Designing a minibinder against the bacterial UPF0102 protein KDL29_10530

Target sequence: MGSKDFGGLGEELAARLMESQGMEILERNLHIGKLGELDIVALDGETLVFCEVKCKHSNQELGGFHAINFGKQQQVKRLAGAFLVGFEGEFRYCRFDAVEVVVDIEGKAEPVVNQLKDAWR

Starting binder, 69 residues: MAKFPKKATKAERKALKKFAKSIFPEDDLSDSELEEFADEFANFFLEILDSDDEDMDEKLDKLFERYER

Computed backbone of the complex, before any changes:
């Protein structure tokens, strides 16, 4: 599976999970100039959620959720602020979520989607 | 002809104030300090949209740092 298709699968599965939880997806793969790209922006009731998605194969690490590194956390924070400059929707709070998608290397099991809400500030 | 920097709307500053309340410790910043962050961030970003500034990430990080306590 190509790296482009692999990342796209991860984001699609993350978006489906978030929708199943009642979130409204607002943006996917949103570019904001040279600051970078936001993976998923969603509304969870009155909370505006900025969700970063990481996709990996099942053979890479046993048992753990891998947090988004600090540099990426800072980048997403900059991007979230930039997104809000032009945003006119209703919200009261902001939150940063992380989703890890683990794809079975042999294709025998369904992908596992792990979510950490309010993962950093 | 040069363009004037675009200024953030009241709605944009209000949104960034809510953002600031979510990311900074609640008791560390007064209401006026949250408003200062919101105004400064909004105006700085609007200038970035019209430029090729190579150190935008560092400048934004320093802006966040000024309000972290």
């Amino acid at each position: 599976m190509g790296s482009k298709d692999f990342g796209g699968l991860g984001e699609e599965l993350a978006a489906r999970l978030m929708e199943s939880q009642g979130m409204e997806i607002l943006e996917r793969n949103l570019h904001i100039g040279k600051l970078g790209e936001l993976d998923i922006v969603a509304l969870d009731g009155e909370t505006l959620v900025f969700c970063e998605v990481k996709c990996k194969h099942s053979n890479q690490e046993l048992g753990g959720f891998h947090a988004i590194n600090f540099g990426k956390q800072q980048q997403v924070k900059r991007l979230a602020g930039a997104f809000l400059v032009g945003f006119e929707g209703e919200f009261r709070y902001c939150r940063f979520d992380a989703v890890e998608v683990v794809v079975d290397i042999e294709g025998k099991a369904e992908p596992v989607v792990n979510q950490l809400k309010d993962a950093w500030r | 002809m040069a363009k004037f920097p675009k200024k953030a709307t009241k709605a944009e500053r209000k949104a960034l104030k809510k953002f600031a309340k979510s990311i900074f410790p609640e008791d560390d910043l007064s209401d006026s300090e949250l408003e200062e962050f919101a105004d400064e961030f909004a105006n700085f970003f609007l200038e970035i949209l019209d430029s090729d500034d190579e150190d935008m990430d560092e400048k934004l990080d320093k802006l966040f740092e000024r309000y972290e306590r």

The site centred on a target helix carrying Lys77, Arg78, Gly81 and Val85, flanked by Phe91 and Cys94 on one side and Lys34 and Leu35 on the other. The binder's first helix lay along the Cys94 side, its second covered Val85, and its third faced Lys77 and Arg78. All structures and effects here came from computation, not experiment.

Each candidate was built on the baseline, the best design up to that point, and compared with it.

1. With S22N, predicted binding went down. The binder's Ser22, in the first helix, had rested against target Cys94 and hydrogen-bonded to its backbone. Asparagine kept both interactions and added Tyr93, while binder Asp61 lost its packing against Arg78. The larger amide may have fitted this strand less comfortably, though the contacts gave no clear cause.

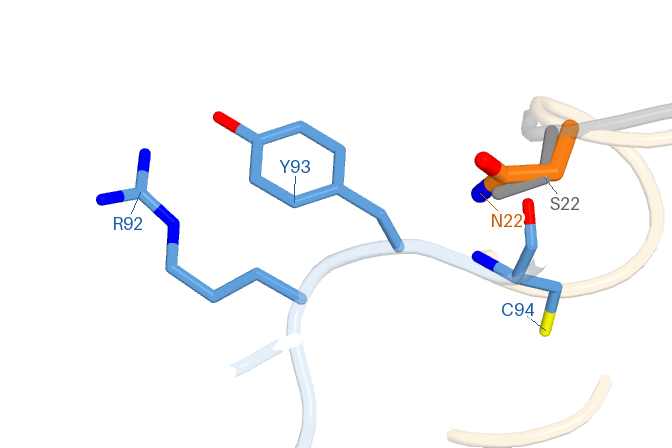
S22N beside target Arg92, Tyr93 and Cys94, with the old side chain gray, the new one orange and target residues blue. Dashes in these pictures mark polar contacts in a single prediction; the description keeps to bonds found in a majority of the models.

2. The binder with A15I and L60V was predicted to fall far short of the baseline. In the first helix, Ile15 added target Leu84 to alanine's contact with Phe91. In the third, Val60 still met Arg78 but no longer reached Leu35. Both new residues branch close to the backbone, which helices tend to disfavor, and either could have been responsible.

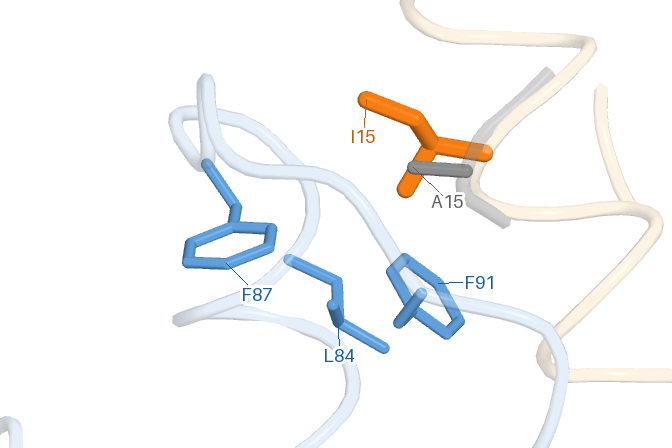
A15I with target Leu84, Phe87 and Phe91.

3. The F41K variant was expected to be much less able to bind the target. Phe41, in the binder's second helix, had covered target Gly81 and Val85; with lysine, the complex could not be modelled reliably. Glycine leaves a flat patch that suits an aromatic ring, and a flexible, charged chain was probably a poor replacement.

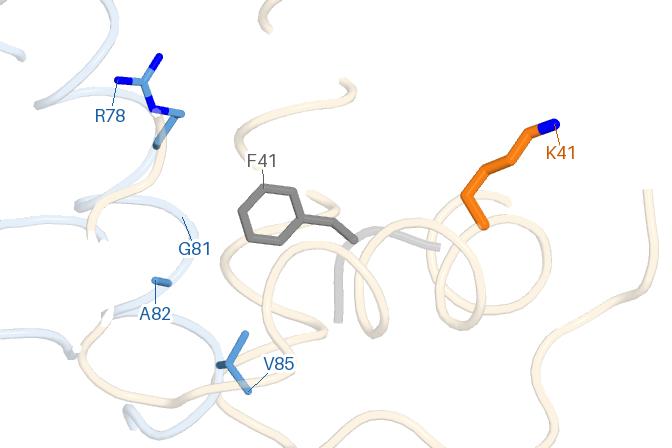
F41K laid onto the earlier design's pose, near target Arg78, Gly81, Ala82 and Val85.

4. E54Q was classed as affinity-neutral in the predictions. Glu54, in a binder loop, had only grazed target Lys34, and glutamine made no lasting contact. Binder Leu60 also slipped off Leu35. The peripheral negative charge apparently contributed little, and the baseline stayed.

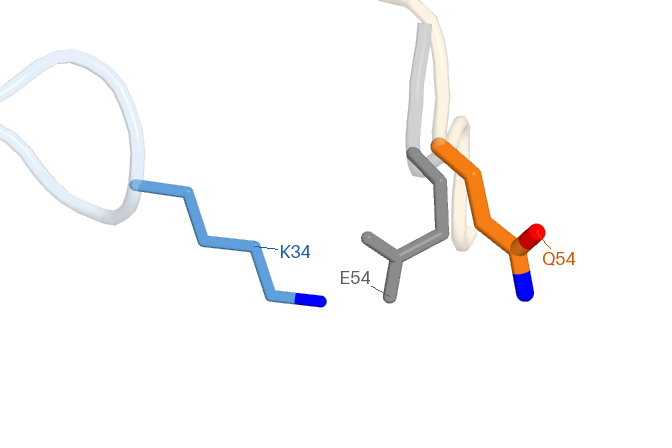
E54Q near target Lys34.

5. The candidate with F19L and D53E was a worse predicted binder than the baseline. Phe19, in the first helix, had sat among target Ala80, Gly81, Leu84 and Cys94. Leucine gave up Gly81 and picked up Phe96, while loop position 53 only brushed Lys34 with either acid. Elsewhere, binder Glu12 gained a hydrogen bond to the Gly86 backbone, but Glu68 lost its salt bridge to Lys77. Losing the ring was the likelier cause, though it was not tested alone.

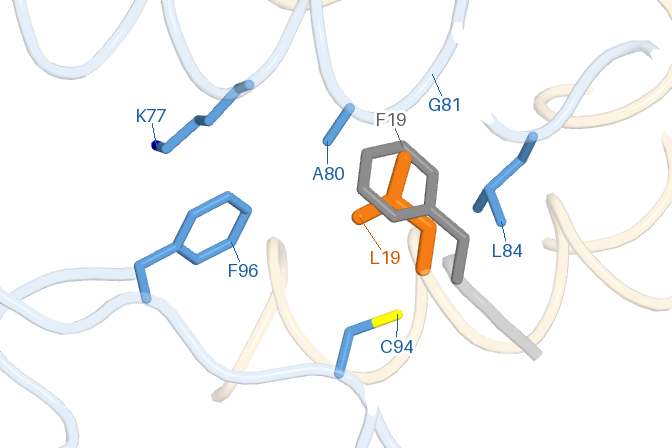
F19L among target Lys77, Ala80, Gly81, Leu84, Cys94 and Phe96.

6. Together, M1Q and L60M increased the binder's predicted affinity. Position 1 had no stable contact with the target before or after. Met60 lay against target Leu35 and Arg78, just as leucine had. Flexible methionine may have settled better between them, but the unchanged contacts could not explain the gain or assign it to either substitution. This candidate became the baseline.

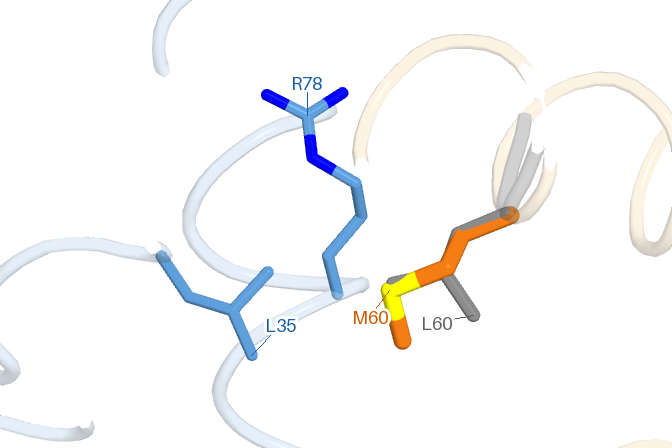
L60M with target Leu35 and Arg78.

7. With F19V and I23M, predicted binding dropped sharply. In the baseline, Phe19 occupied the hollow by target Gly81, and Ile23, a helical turn away, touched Phe96. The variant had no dependable placement on the target. Valine may have left the hollow underfilled, although methionine could have contributed.

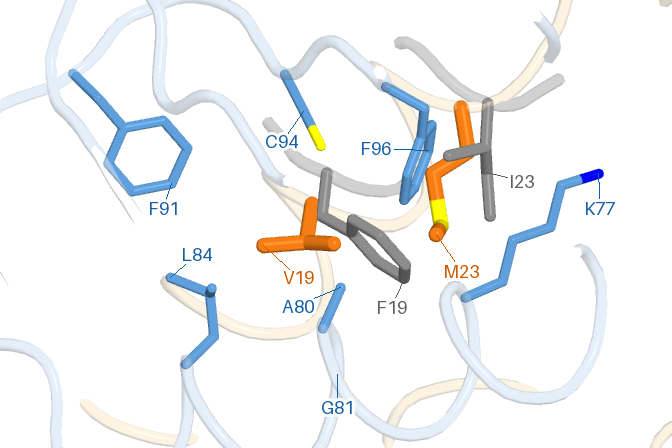
F19V and I23M near target Ala80, Gly81, Leu84, Cys94 and Phe96.

8. The binder with D52E roughly matched the baseline in predicted binding. Loop residue Asp52 had formed a salt bridge with target Lys34, which the longer glutamate did not maintain. Exposed ion pairs compete with water and often add little, which may explain the tolerance. The substitution was not kept.

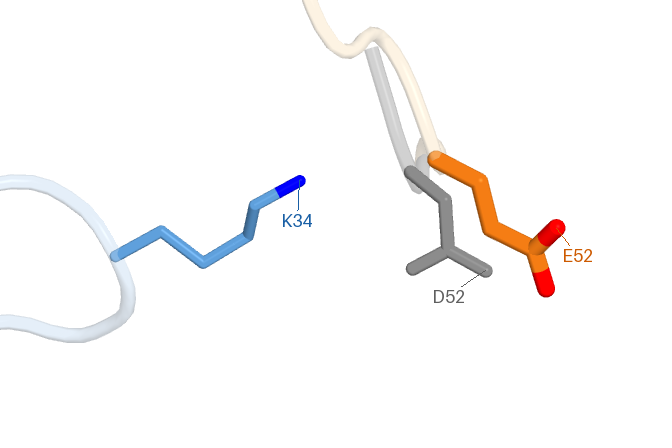
D52E near target Lys34.

9. F19Y with F41H was expected to leave the binder far less able to bind. Both original phenylalanines had contacted target Gly81, and no trustworthy complex emerged without them. Tyrosine and histidine kept aromatic rings but brought polar groups to a largely nonpolar surface, plausibly without hydrogen-bond partners. Their separate effects remained unknown.

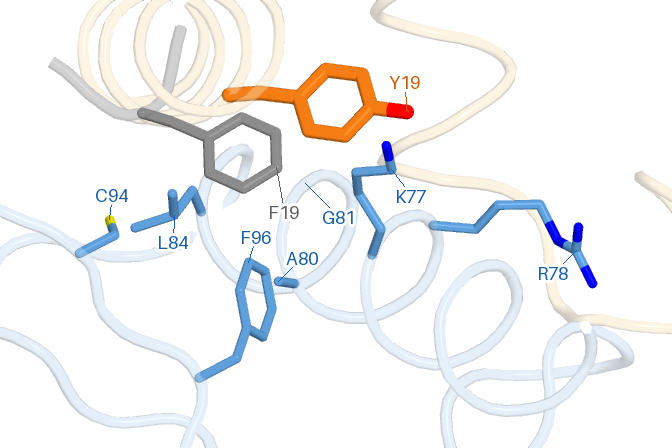
F19Y laid onto the earlier design's pose, near target Ala80, Gly81, Leu84, Cys94 and Phe96.

10. The pairing of E12K and F19A was classed as strongly affinity-reducing in the predictions. Glu12, early in the first helix, had leaned on target Val85, and Phe19 had spanned Ala80 to Cys94. The variant's position on the target was uncertain. Trimming the ring to a methyl group probably opened a cavity, but the charge reversal at position 12 may also have mattered.

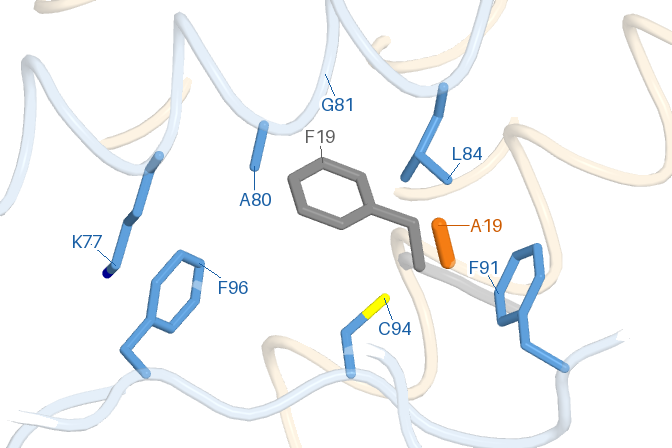
F19A among target Ala80, Gly81, Leu84, Cys94 and Phe96.

11. The candidate with L16I and F19L was a weaker predicted binder than the baseline. Leu16, in the first helix, had packed against target Gly81, whereas isoleucine only skimmed Gly81, Leu84 and Val85. Leu19 again traded Gly81 for Phe96, and the salt bridge from binder Glu68 to Lys77 again disappeared. New backbone hydrogen bonds to target Gly86 and Arg121 evidently did not compensate, suggesting that snug coverage of Gly81 mattered more.

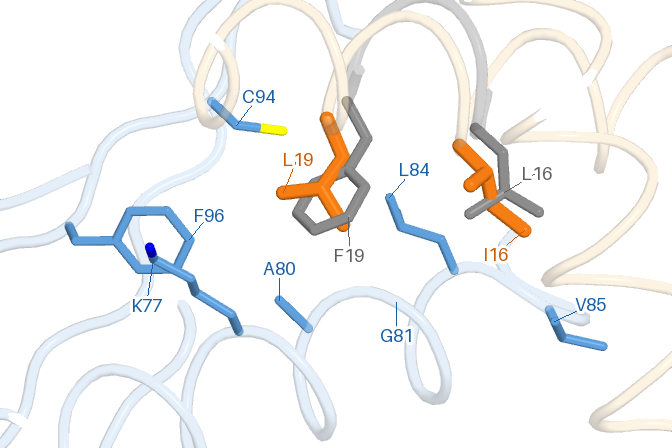
F19L and L16I near target Ala80, Gly81, Leu84, Val85 and Phe96.

12. L16N and K18E greatly decreased the binder's predicted affinity. Leu16 had covered target Gly81, while Lys18 had lain along Phe91 and Arg92 and hydrogen-bonded to the Phe91 backbone. No reliable binding arrangement was found. Asparagine made a nonpolar contact polar, and glutamate could not donate lysine's hydrogen bond, so either might have done the damage.

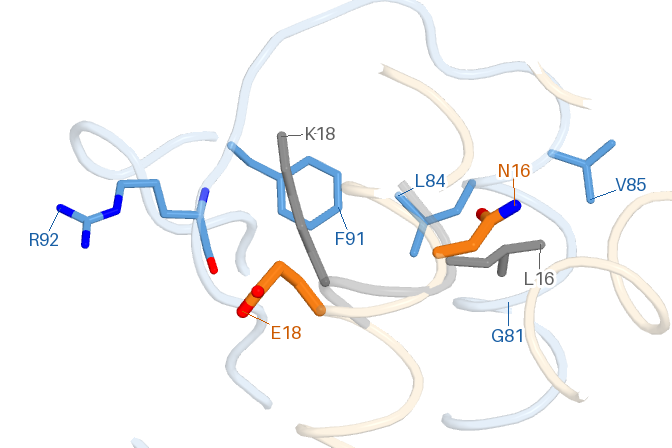
K18E and L16N with target Gly81, Leu84, Val85, Phe91 and Arg92.

13. With A15W, predicted binding went down steeply. Alanine had touched only target Phe91. Tryptophan also reached Leu84, Phe87 and Glu90 and hydrogen-bonded to the Phe87 backbone, so the contacts alone did not account for the loss. Bulk here may have strained the fit, which would also agree with the candidate containing Ile15.

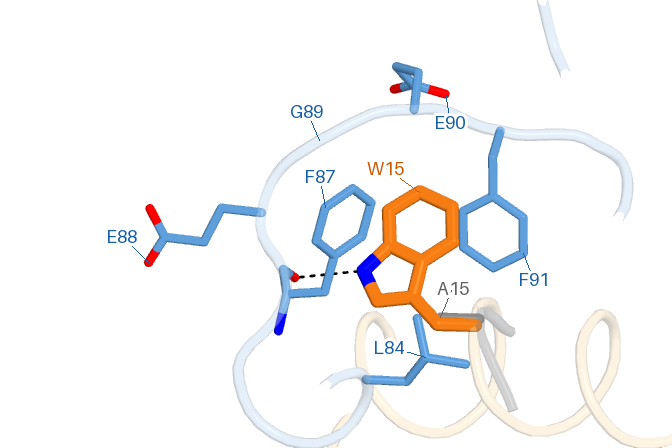
A15W beside target Leu84, Phe87, Glu90 and Phe91.

14. The binder with E12F was predicted to perform about as well as the baseline. Phenylalanine kept glutamate's contact with target Val85 and extended over Gly86, Phe87 and Glu88, while binder Phe4 gained Ile32 and Lys18 lost Arg92. This position seemed to have room for a ring without benefiting from it, and Glu12 stayed.

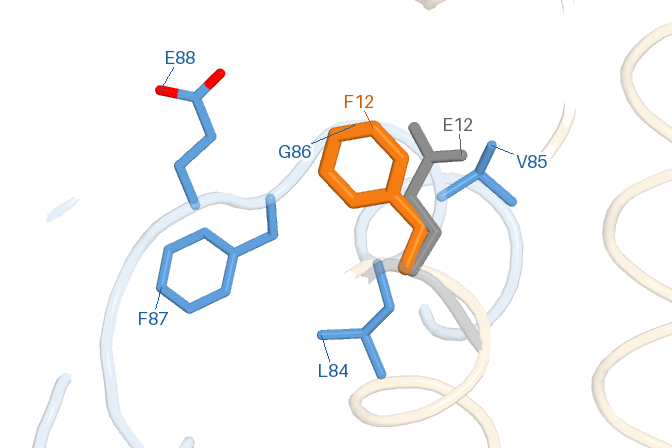
E12F with target Val85, Gly86, Phe87 and Glu88.

15. The D28G variant was expected to be about as able to bind as the baseline. Neither residue at this binder loop position held a contact with the target, although Lys18 again let go of Arg92. The loop apparently tolerated glycine's flexibility, and the baseline was unchanged.

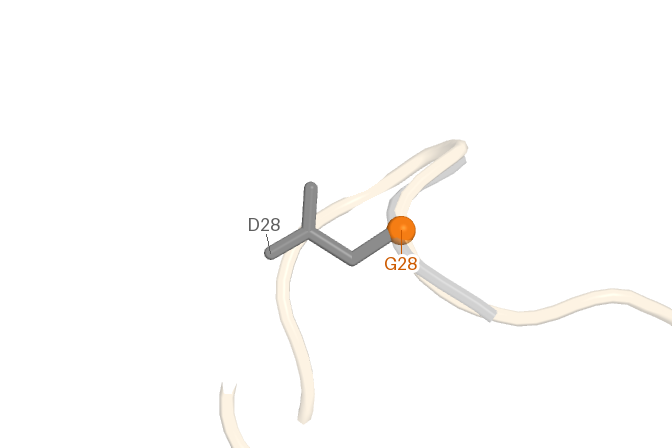
D28G, with no target residue close enough to be drawn.

16. A2L was classed as affinity-enhancing in the predictions. Ala2, in the binder's N-terminal tail, had made no persistent contact. Leucine settled against target Leu30, Ile32, Phe83 and Gly86, and binder Phe4 joined in on Ile32, Val85 and Gly86, while Lys18 lost Arg92. The leucine appeared to anchor the tail on a hydrophobic patch, extending the interface. This candidate became the baseline.

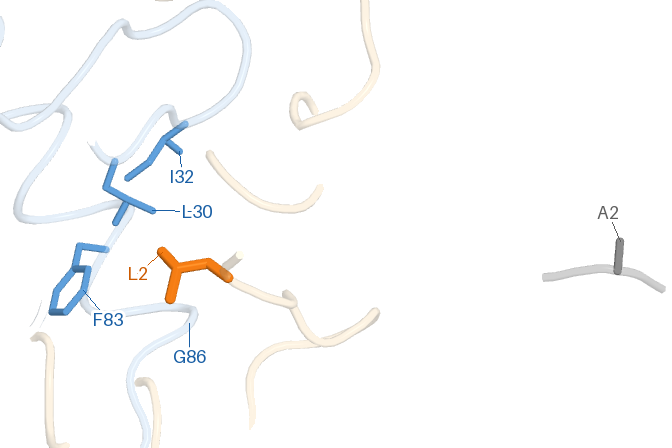
A2L with target Leu30, Ile32, Phe83 and Gly86, the old binder laid onto the new pose.

17. The K18N variant was a worse predicted binder than the baseline. Asparagine kept lysine's packing and backbone hydrogen bond with target Phe91 and also touched Arg92. However, binder Leu2 came away from Leu30, Ile32 and Phe83. The shorter side chain may have shifted the binder enough to loosen that distant anchor.

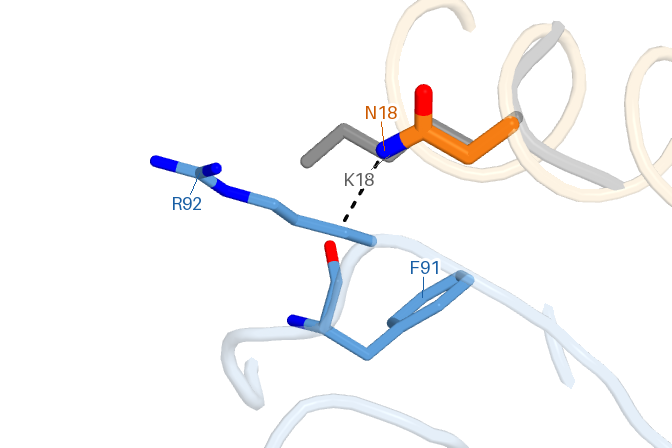
K18N beside target Phe91 and Arg92.

The best design was candidate 16, carrying M1Q, A2L and L60M. It was predicted to bind far better than the starting binder, with a confidently modelled interface.

Final sequence: QLKFPKKATKAERKALKKFAKSIFPEDDLSDSELEEFADEFANFFLEILDSDDEDMDEKMDKLFERYER

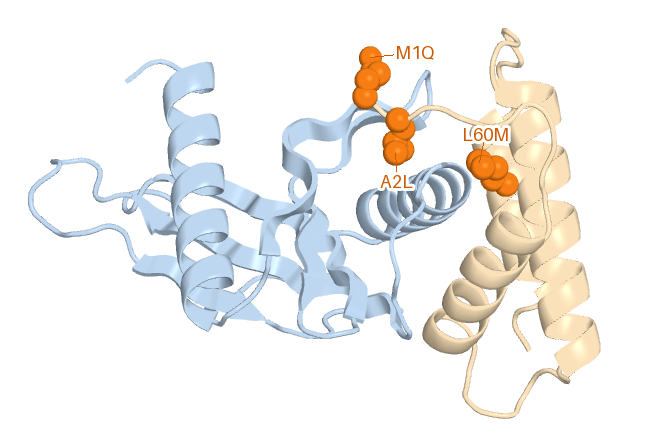
The final complex, with the target pale blue, the binder pale orange and side chains that differ from the start as orange spheres.

Overall, the predictions favored close, nonpolar coverage of the target helix around Gly81 and Val85, supplied by binder Leu16, Phe19 and Phe41, with Phe45 and Leu46 alongside. Every candidate that replaced Leu16, Phe19 or Phe41 fared worse, though only Phe41 was changed alone. They also favored a hydrophobic residue at position 2 to reach target Leu30, Ile32 and Phe83, supported by Phe4.

Along target Phe91 and Cys94, the preferred binder residues were a small Ala15, a long Lys18 and a compact Ser22, the last two hydrogen-bonding to the target backbone. Against Leu35 and Arg78, the best design used flexible Met60. Its Asp57, Asp61 and Glu68 paired with target Arg78 and Lys77, but were never varied, whereas the salt bridge to Lys34 appeared dispensable.

The predictions argued against polar or smaller side chains over Gly81, bulk at position 15, and asparagine at 18 or 22. Extra contacts alone were a poor guide: they accompanied a predicted gain on the hydrophobic patch by Ile32, but none at position 12 and a large loss at position 15.